# Side-chain changes in a nanobody against a BON domain protein

The starting design is a 125-residue nanobody that rests two of its loops, CDR2 and CDR3, against a helix and a strand of a BON domain-containing protein from Streptosporangiales.

Target sequence: MDIWDPPHYVAARVQRAIAEDERTNELGIKVDIRGDQLFLRGQVCEEDQRERVAEVAAEAAPGLVVHNEVICVAVGEPGEEELL

Starting design: EVQLVESGGGVVQPGGSLRLSCAASGFTLGKSVMYWYRQAAGIERELIAYILPAGGIGYVDSVKGRFTISRDNSENTMYLQMNSLRAEDTGLYYCARLPPGLYSVNPSPSLAEHWGQGTLVTVSS

Co-folded model of the target and the binder:
Amino acid sequence: MDIWDPPHYVAARVQRAIAEDERTNELGIKVDIRGDQLFLRGQVCEEDQRERVAEVAAEAAPGLVVHNEVICVAVGEPGEEELL
Amino acid sequence: EVQLVESGGGVVQPGGSLRLSCAASGFTLGKSVMYWYRQAAGIERELIAYILPAGGIGYVDSVKGRFTISRDNSENTMYLQMNSLRAEDTGLYYCARLPPGLYSVNPSPSLAEHWGQGTLVTVSS
Repeated sequence: MDIWDPPHYVAARVQRAIAEDERTNELGIKVDIRGDQLFLRGQVCEEDQRERVAEVAAEAAPGLVVHNEVICVAVGEPGEEELL
Repeated sequence: EVQLVESGGGVVQPGGSLRLSCAASGFTLGKSVMYWYRQAAGIERELIAYILPAGGIGYVDSVKGRFTISRDNSENTMYLQMNSLRAEDTGLYYCARLPPGLYSVNPSPSLAEHWGQGTLVTVSS
């Protein structure tokens, strides 16, 4: 007999999974659930982190669709256009 | 235009193997969540495997250990290696994708984009 998982429990489970994964802990990712949609927001320094956060969230909430709105920004670079 | 073309189906005896291909065009396959689904006659489509852009892979329990999903980004093609086939594996096999930026390990079928004609797998004596 399955216990029903209301949305706030799912959000807490996802936030806990992100916080506990050694590649995504300490990233300050915000989780917002609306219906069957989950939105991830925040900033990371590496594309691998951006992709891993979405994977962790999707695996922790298998019934939801994760929108990965986390952006990858270069830290400490003066004017990205001018250097690259 | 986005297209997915499945191939590799056929008739095989129980215990046999088949390798399915999903050739993609109009997008970079390795940057989308990709799926294999199957549909037996009179039954709704069933998700059987997924591969995430970062390489995460999952299977439903009924195929775990027997099927292997993979991709070749240089050929923009995804594969499903099916071993130890059983009669219950008979059905029409489809590949599908999610739009870029969306992730799910078990999406509703209405969310997954674009379906080809499918490739028929028949497991019979």

All structures and binding changes here come from computation, not from laboratory measurement. Residues are numbered sequentially along each chain, without an antibody numbering scheme.

In CDR3, binder Gly101 and Tyr103 form backbone hydrogen bonds with the target strand at Asn68 and Val66, respectively. Binder Leu102, Ser104 and Leu111 gather around target Val65. On the helix side, binder Tyr103 reaches target Glu51 and Ala54, binder Val105 meets target Ala58 and the loop residue Pro62, and Leu52 of CDR2 lies against target Glu55.

Each trial mutates the working design, the best nanobody so far, and is compared with it.

## Trial 1: Val105Gln

Val105Gln in CDR3 is computed to be unfavorable. Valine rests on target Ala58 and Pro62, whereas the glutamine variant cannot be placed reliably on the target. A longer, polar side chain probably suits this small nonpolar patch poorly. Valine stays.

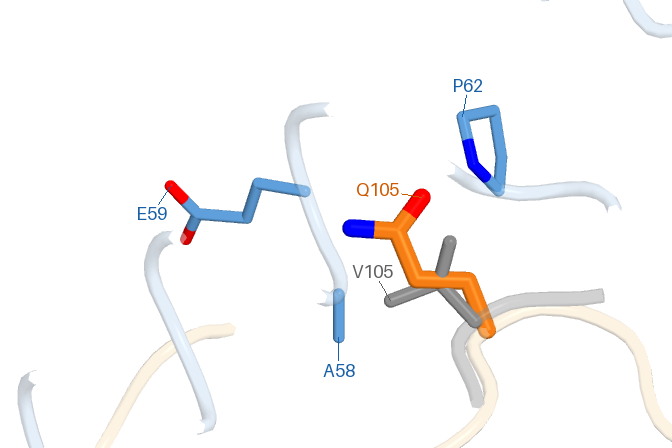
Val105Gln is shown with the old side chain in gray, the new one in orange, and target Ala58, Glu59 and Pro62 in blue. These views use one predicted model apiece and draw its polar contacts as dashes; the text counts only contacts that most of the models share.

## Trial 2: Ser104Gly

With Ser104Gly, predicted binding is weaker. Serine in CDR3 lies against target Val65, and the glycine variant yields no dependable model of the complex. Removing the side chain may cost that contact and loosen the loop, so serine is retained.

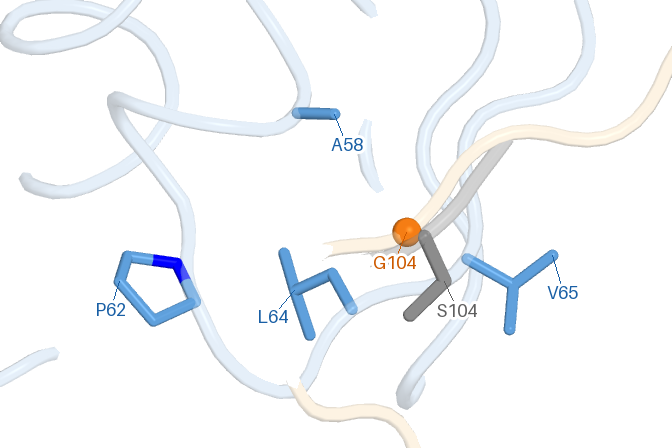
Ser104Gly is shown with target Ala58, Pro62, Leu64 and Val65.

## Trial 3: Gly56Thr

Gly56Thr in CDR2 is favored by the calculation. Glycine only grazes target Glu55. Threonine hydrogen-bonds to target Arg52 and Glu55, adds a backbone hydrogen bond to Glu55, and packs against Glu55 and Glu59. Its hydroxyl and methyl groups plausibly suit a helix face that offers both charged tips and aliphatic stems. The mutation enters the working design.

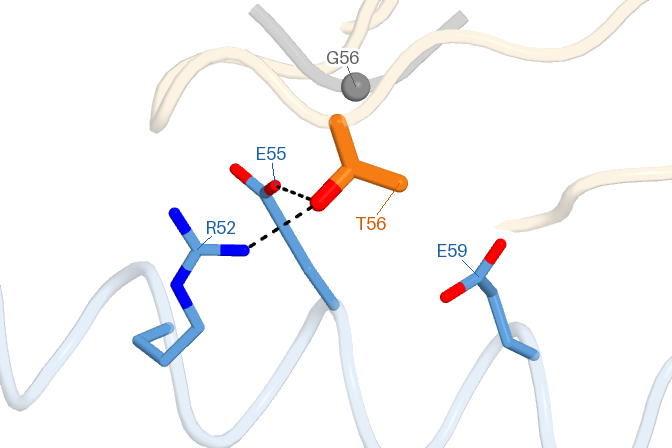
Gly56Thr is shown with target Arg52, Glu55 and Glu59.

## Trial 4: Leu52Arg

Predicted affinity is much lower with Leu52Arg in CDR2. Leucine lies against target Glu55, and although arginine might seem a natural partner for that glutamate, no reliable binding arrangement emerges. The position appears to need nonpolar packing more than an opposite charge. The mutation is dropped.

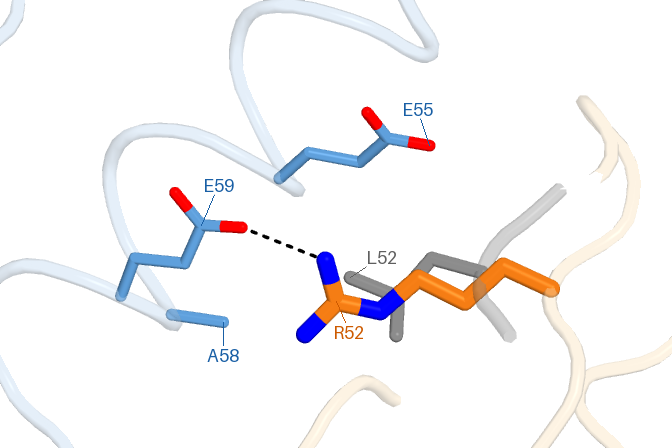
Leu52Arg is shown with target Glu55, Ala58 and Glu59.

## Trial 5: Leu102Gly

Leu102Gly in CDR3 is strongly disfavored by the calculation. Leucine covers target Val65 and His67, while glycine merely brushes Val65 and Val66. Binder Gly101 trades its backbone bond with target Asn68 for one to His67. Binder Tyr103 and Leu111 also lose their packing on target Asn68 and Val65, respectively. Leucine seems to seat the whole loop along the strand, and it is kept.

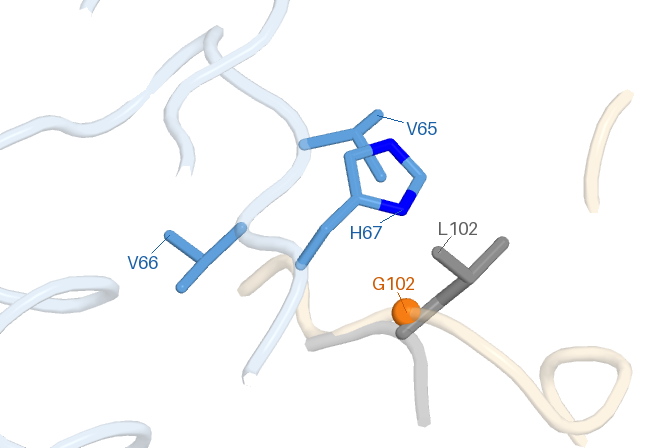
Leu102Gly is shown with target Val65, Val66 and His67.

## Trial 6: Val105Trp

Val105Trp makes predicted binding much weaker. In the working design, valine touches target Ala58, Glu59 and Pro62; with tryptophan, the nanobody's placement is uncertain. Together with the glutamine result, this suggests that the site calls for a compact side chain as well as a nonpolar one. Valine remains.

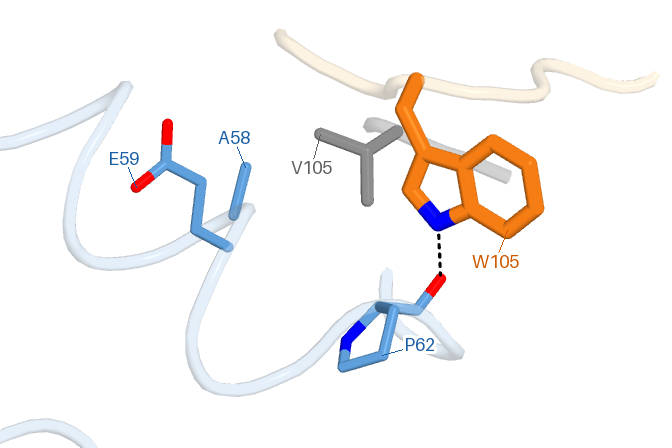
Val105Trp is shown with target Ala58, Glu59 and Pro62.

## Trial 7: Ser104Phe

Ser104Phe is computed to be highly unfavorable. Serine now only skims target Ala58, Pro62 and Leu64, whereas phenylalanine packs along target Pro62 through Val65. Binder Tyr103 gains packing on target Val66 but loses its hydrogen bond to Glu51, and binder Leu111 leaves target Val65. The ring may win its contacts by displacing its neighbors. Serine stays.

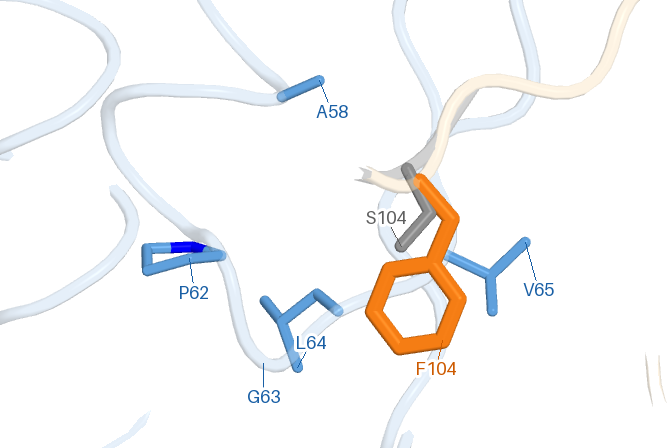
Ser104Phe is shown with target Ala58, Pro62, Gly63, Leu64 and Val65.

## Trial 8: Gly101Val

Predicted affinity is lower with Gly101Val in CDR3. The backbone bond to target Asn68 survives, but binder Tyr103 loses its hydrogen bond to target Glu51 while gaining packing on Val66. Valine adds no contact of its own, and its branching close to the backbone may constrain the loop. It is not adopted.

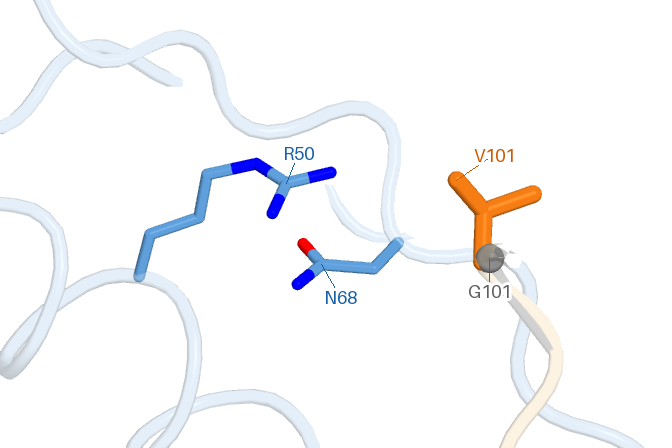
Gly101Val is shown with target Arg50 and Asn68.

## Trial 9: Glu113Asp

Glu113Asp in CDR3 gives stronger predicted binding. Neither residue makes a lasting contact with the target, and the only gain is packing of binder Tyr103 on target Val66. The shorter acidic side chain may act indirectly on the loop, but the contacts do not explain the result. Aspartate is carried forward.

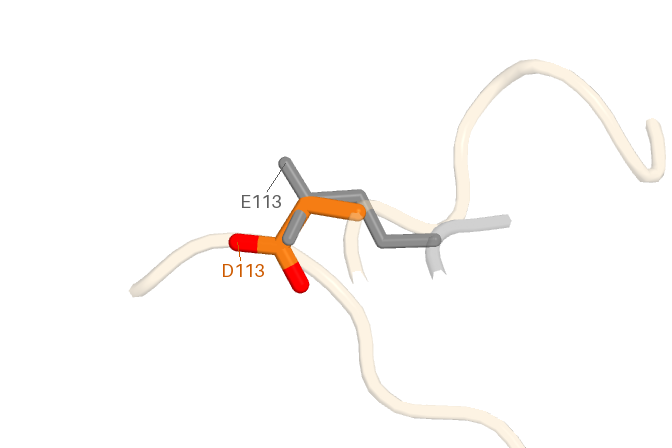
Glu113Asp is shown with no target residue near enough to draw.

## Trial 10: Gly101Gln

Gly101Gln leaves predicted affinity about the same. Glutamine keeps the backbone bond to target Asn68 and adds nothing new. The position evidently has room for a side chain, perhaps provided that it does not branch as early as valine does. The working design keeps glycine.

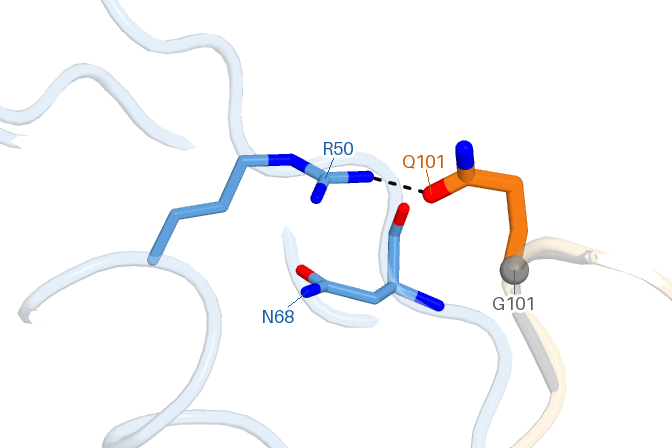
Gly101Gln is shown with target Arg50 and Asn68.

## Trial 11: Ala54Val

The calculation strongly disfavors Ala54Val in the binder's CDR2. Alanine fits against target Glu51 and Arg52 and makes a backbone hydrogen bond to Glu55. Valine keeps that bond but shifts its packing to Glu55. Binder Pro53 loses contact with target Glu51, and binder Thr56 loses both its backbone bond to target Glu55 and its packing on Glu59. Two extra methyl groups probably disturb a close fit against the helix. Alanine is retained.

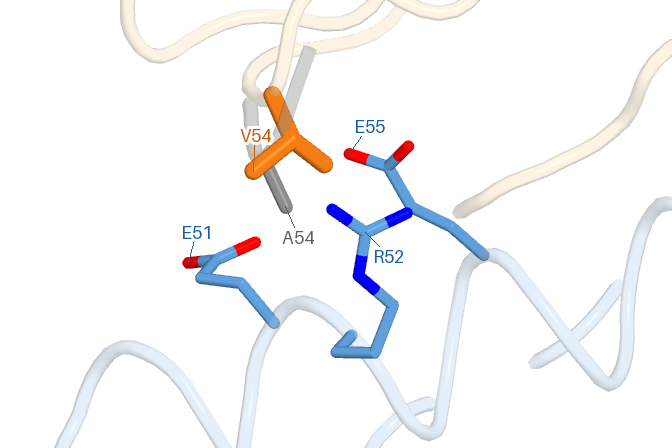
Ala54Val is shown with target Glu51, Arg52 and Glu55.

## Trial 12: Leu102Ser

With Leu102Ser, predicted binding is much weaker. Leucine's packing on target Val65 and His67 gives way to glancing contacts with Val65, Val66 and His67. Binder Tyr103 stops packing on target Val66, and binder Ala54 shifts from target Glu51 and Arg52 to Glu55. Like glycine, serine seems to lack the nonpolar bulk to cover the strand. Leucine stays.

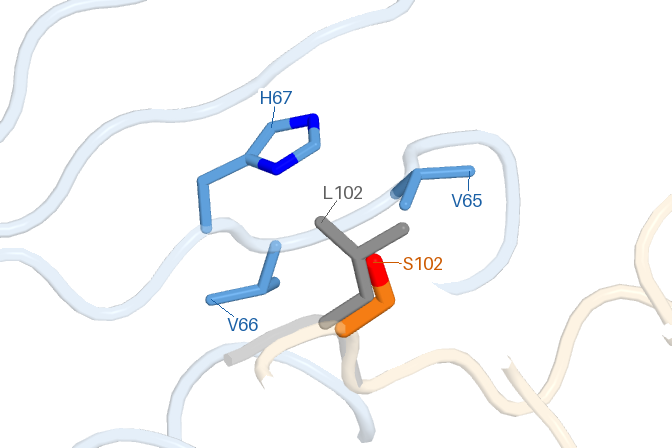
Leu102Ser is shown with target Val65, Val66 and His67.

## Trial 13: Leu52Phe

Leu52Phe is computed to be favorable. Phenylalanine keeps leucine's contact with target Glu55 and extends to Ala58. Binder Tyr50 gains a hydrogen bond to target Glu59, although binder Tyr103 loses its packing on target Val66. A broad nonpolar ring likely covers this part of the helix better than leucine or charged arginine can. Phenylalanine joins the working design.

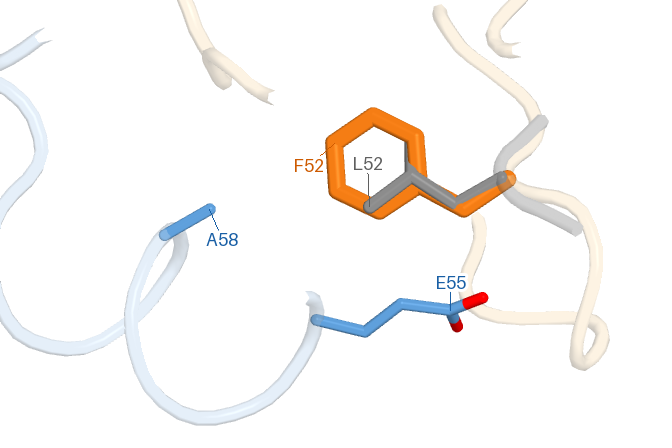
Leu52Phe is shown with target Glu55 and Ala58.

## Trial 14: Gly101His

Predicted binding is essentially unchanged by Gly101His. Histidine preserves the backbone bond to target Asn68 and adds a hydrogen bond to target Arg50. An extra polar contact need not bring a net gain, possibly because both partners give up bonds to water to form it. Glycine remains.

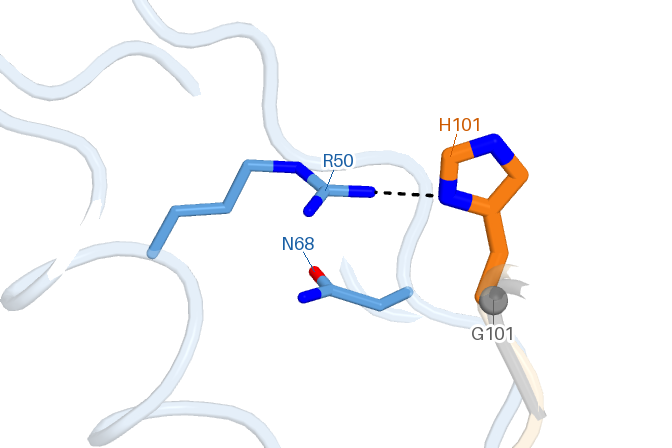
Gly101His is shown with target Arg50 and Asn68.

## Trial 15: Ser108Pro

Ser108Pro in CDR3 is computed to be roughly neutral. Neither residue holds a steady contact with the target. Binder Tyr103 regains packing on target Val66, a contact that has accompanied better, worse and unchanged predictions and so says little by itself. Serine is kept.

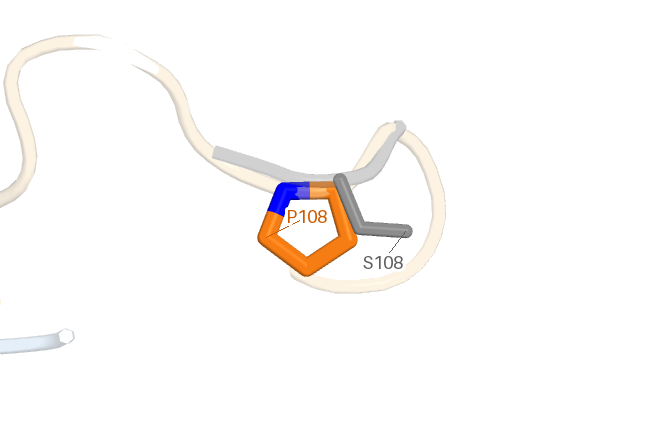
Ser108Pro is shown with no target residue close enough to include.

## Trial 16: Thr56Asn

Thr56Asn lowers predicted affinity. Like threonine, asparagine hydrogen-bonds to target Glu55 and packs on Glu55 and Glu59. It adds a hydrogen bond to Glu59 but lacks the backbone bond to Glu55. Binder Ala54 loses contact with target Glu51, while binder Tyr103 exchanges packing on target Glu55 for a hydrogen bond to Glu51. Threonine's close fit may matter more than the added polar contacts, and it stays.

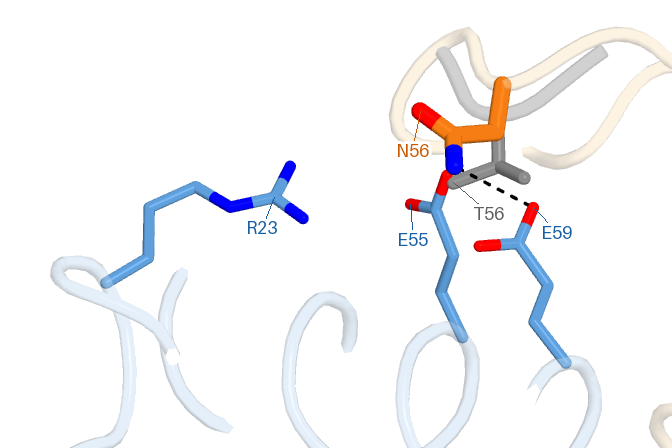
Thr56Asn is shown with target Arg23, Glu55 and Glu59.

## Trial 17: Tyr103Ser

Tyr103Ser in CDR3 is heavily disfavored by the calculation. Serine retains the backbone bond to target Val66 but none of the ring's packing on target Ala54, Glu55 and Asn68. In CDR2, binder Tyr50 and Thr56 lose their contacts with target Glu59, and binder Ala54 loses target Glu51. By bridging strand and helix, tyrosine probably helps position both loops. It is retained.

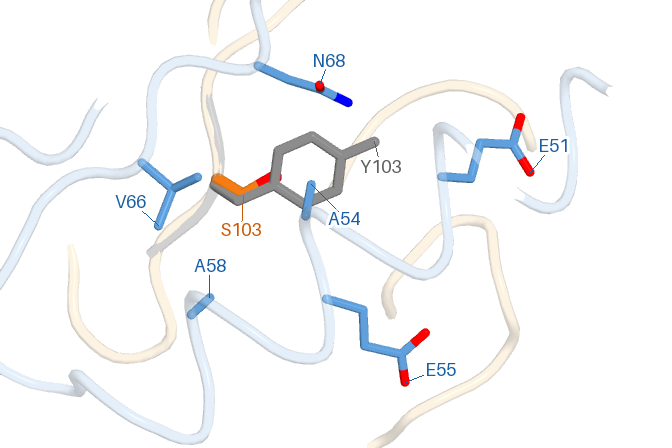
Tyr103Ser is shown with target Glu51, Ala54, Glu55, Ala58, Val66 and Asn68.

## Leu52Phe + Gly56Thr + Glu113Asp

The best design of the series carries Leu52Phe + Gly56Thr + Glu113Asp. Its predicted binding is much stronger than that of the starting design, and its interface is modelled with confidence.

Final design: EVQLVESGGGVVQPGGSLRLSCAASGFTLGKSVMYWYRQAAGIERELIAYIFPAGTIGYVDSVKGRFTISRDNSENTMYLQMNSLRAEDTGLYYCARLPPGLYSVNPSPSLADHWGQGTLVTVSS

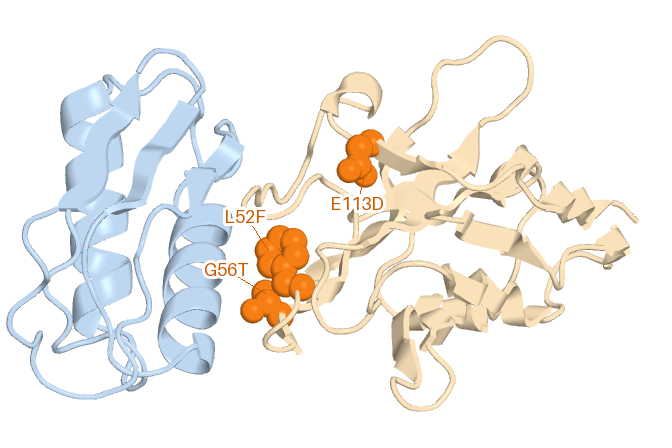
The final complex is shown with the target in pale blue, the binder in pale orange, and the side chains changed by Leu52Phe + Gly56Thr + Glu113Asp as orange spheres.

## What this target wants from a binder

Along the target strand, the predictions favor backbone pairing with Val66 and Asn68, supported by substantial side chains. Binder Leu102 covers target His67, binder Leu111 covers target Val65, and the ring of binder Tyr103 spans strand and helix. Small replacements at binder positions 102 and 103 are computed to be very costly. Nearby, the predictions prefer serine at binder position 104 to glycine or phenylalanine, and compact valine at 105 to glutamine or tryptophan. Binder position 101 accepts glycine, glutamine or histidine, but valine is disfavored.

Along the helix, the predictions favor a close CDR2 fit around target Glu55, with an aromatic ring at binder position 52, a small alanine at 54, and threonine at 56 for both packing and hydrogen bonding. They argue against arginine at 52, despite the acidic surface, and against valine at 54 or asparagine at 56. Away from the interface, they prefer aspartate to glutamate at binder position 113, for reasons the contacts do not reveal.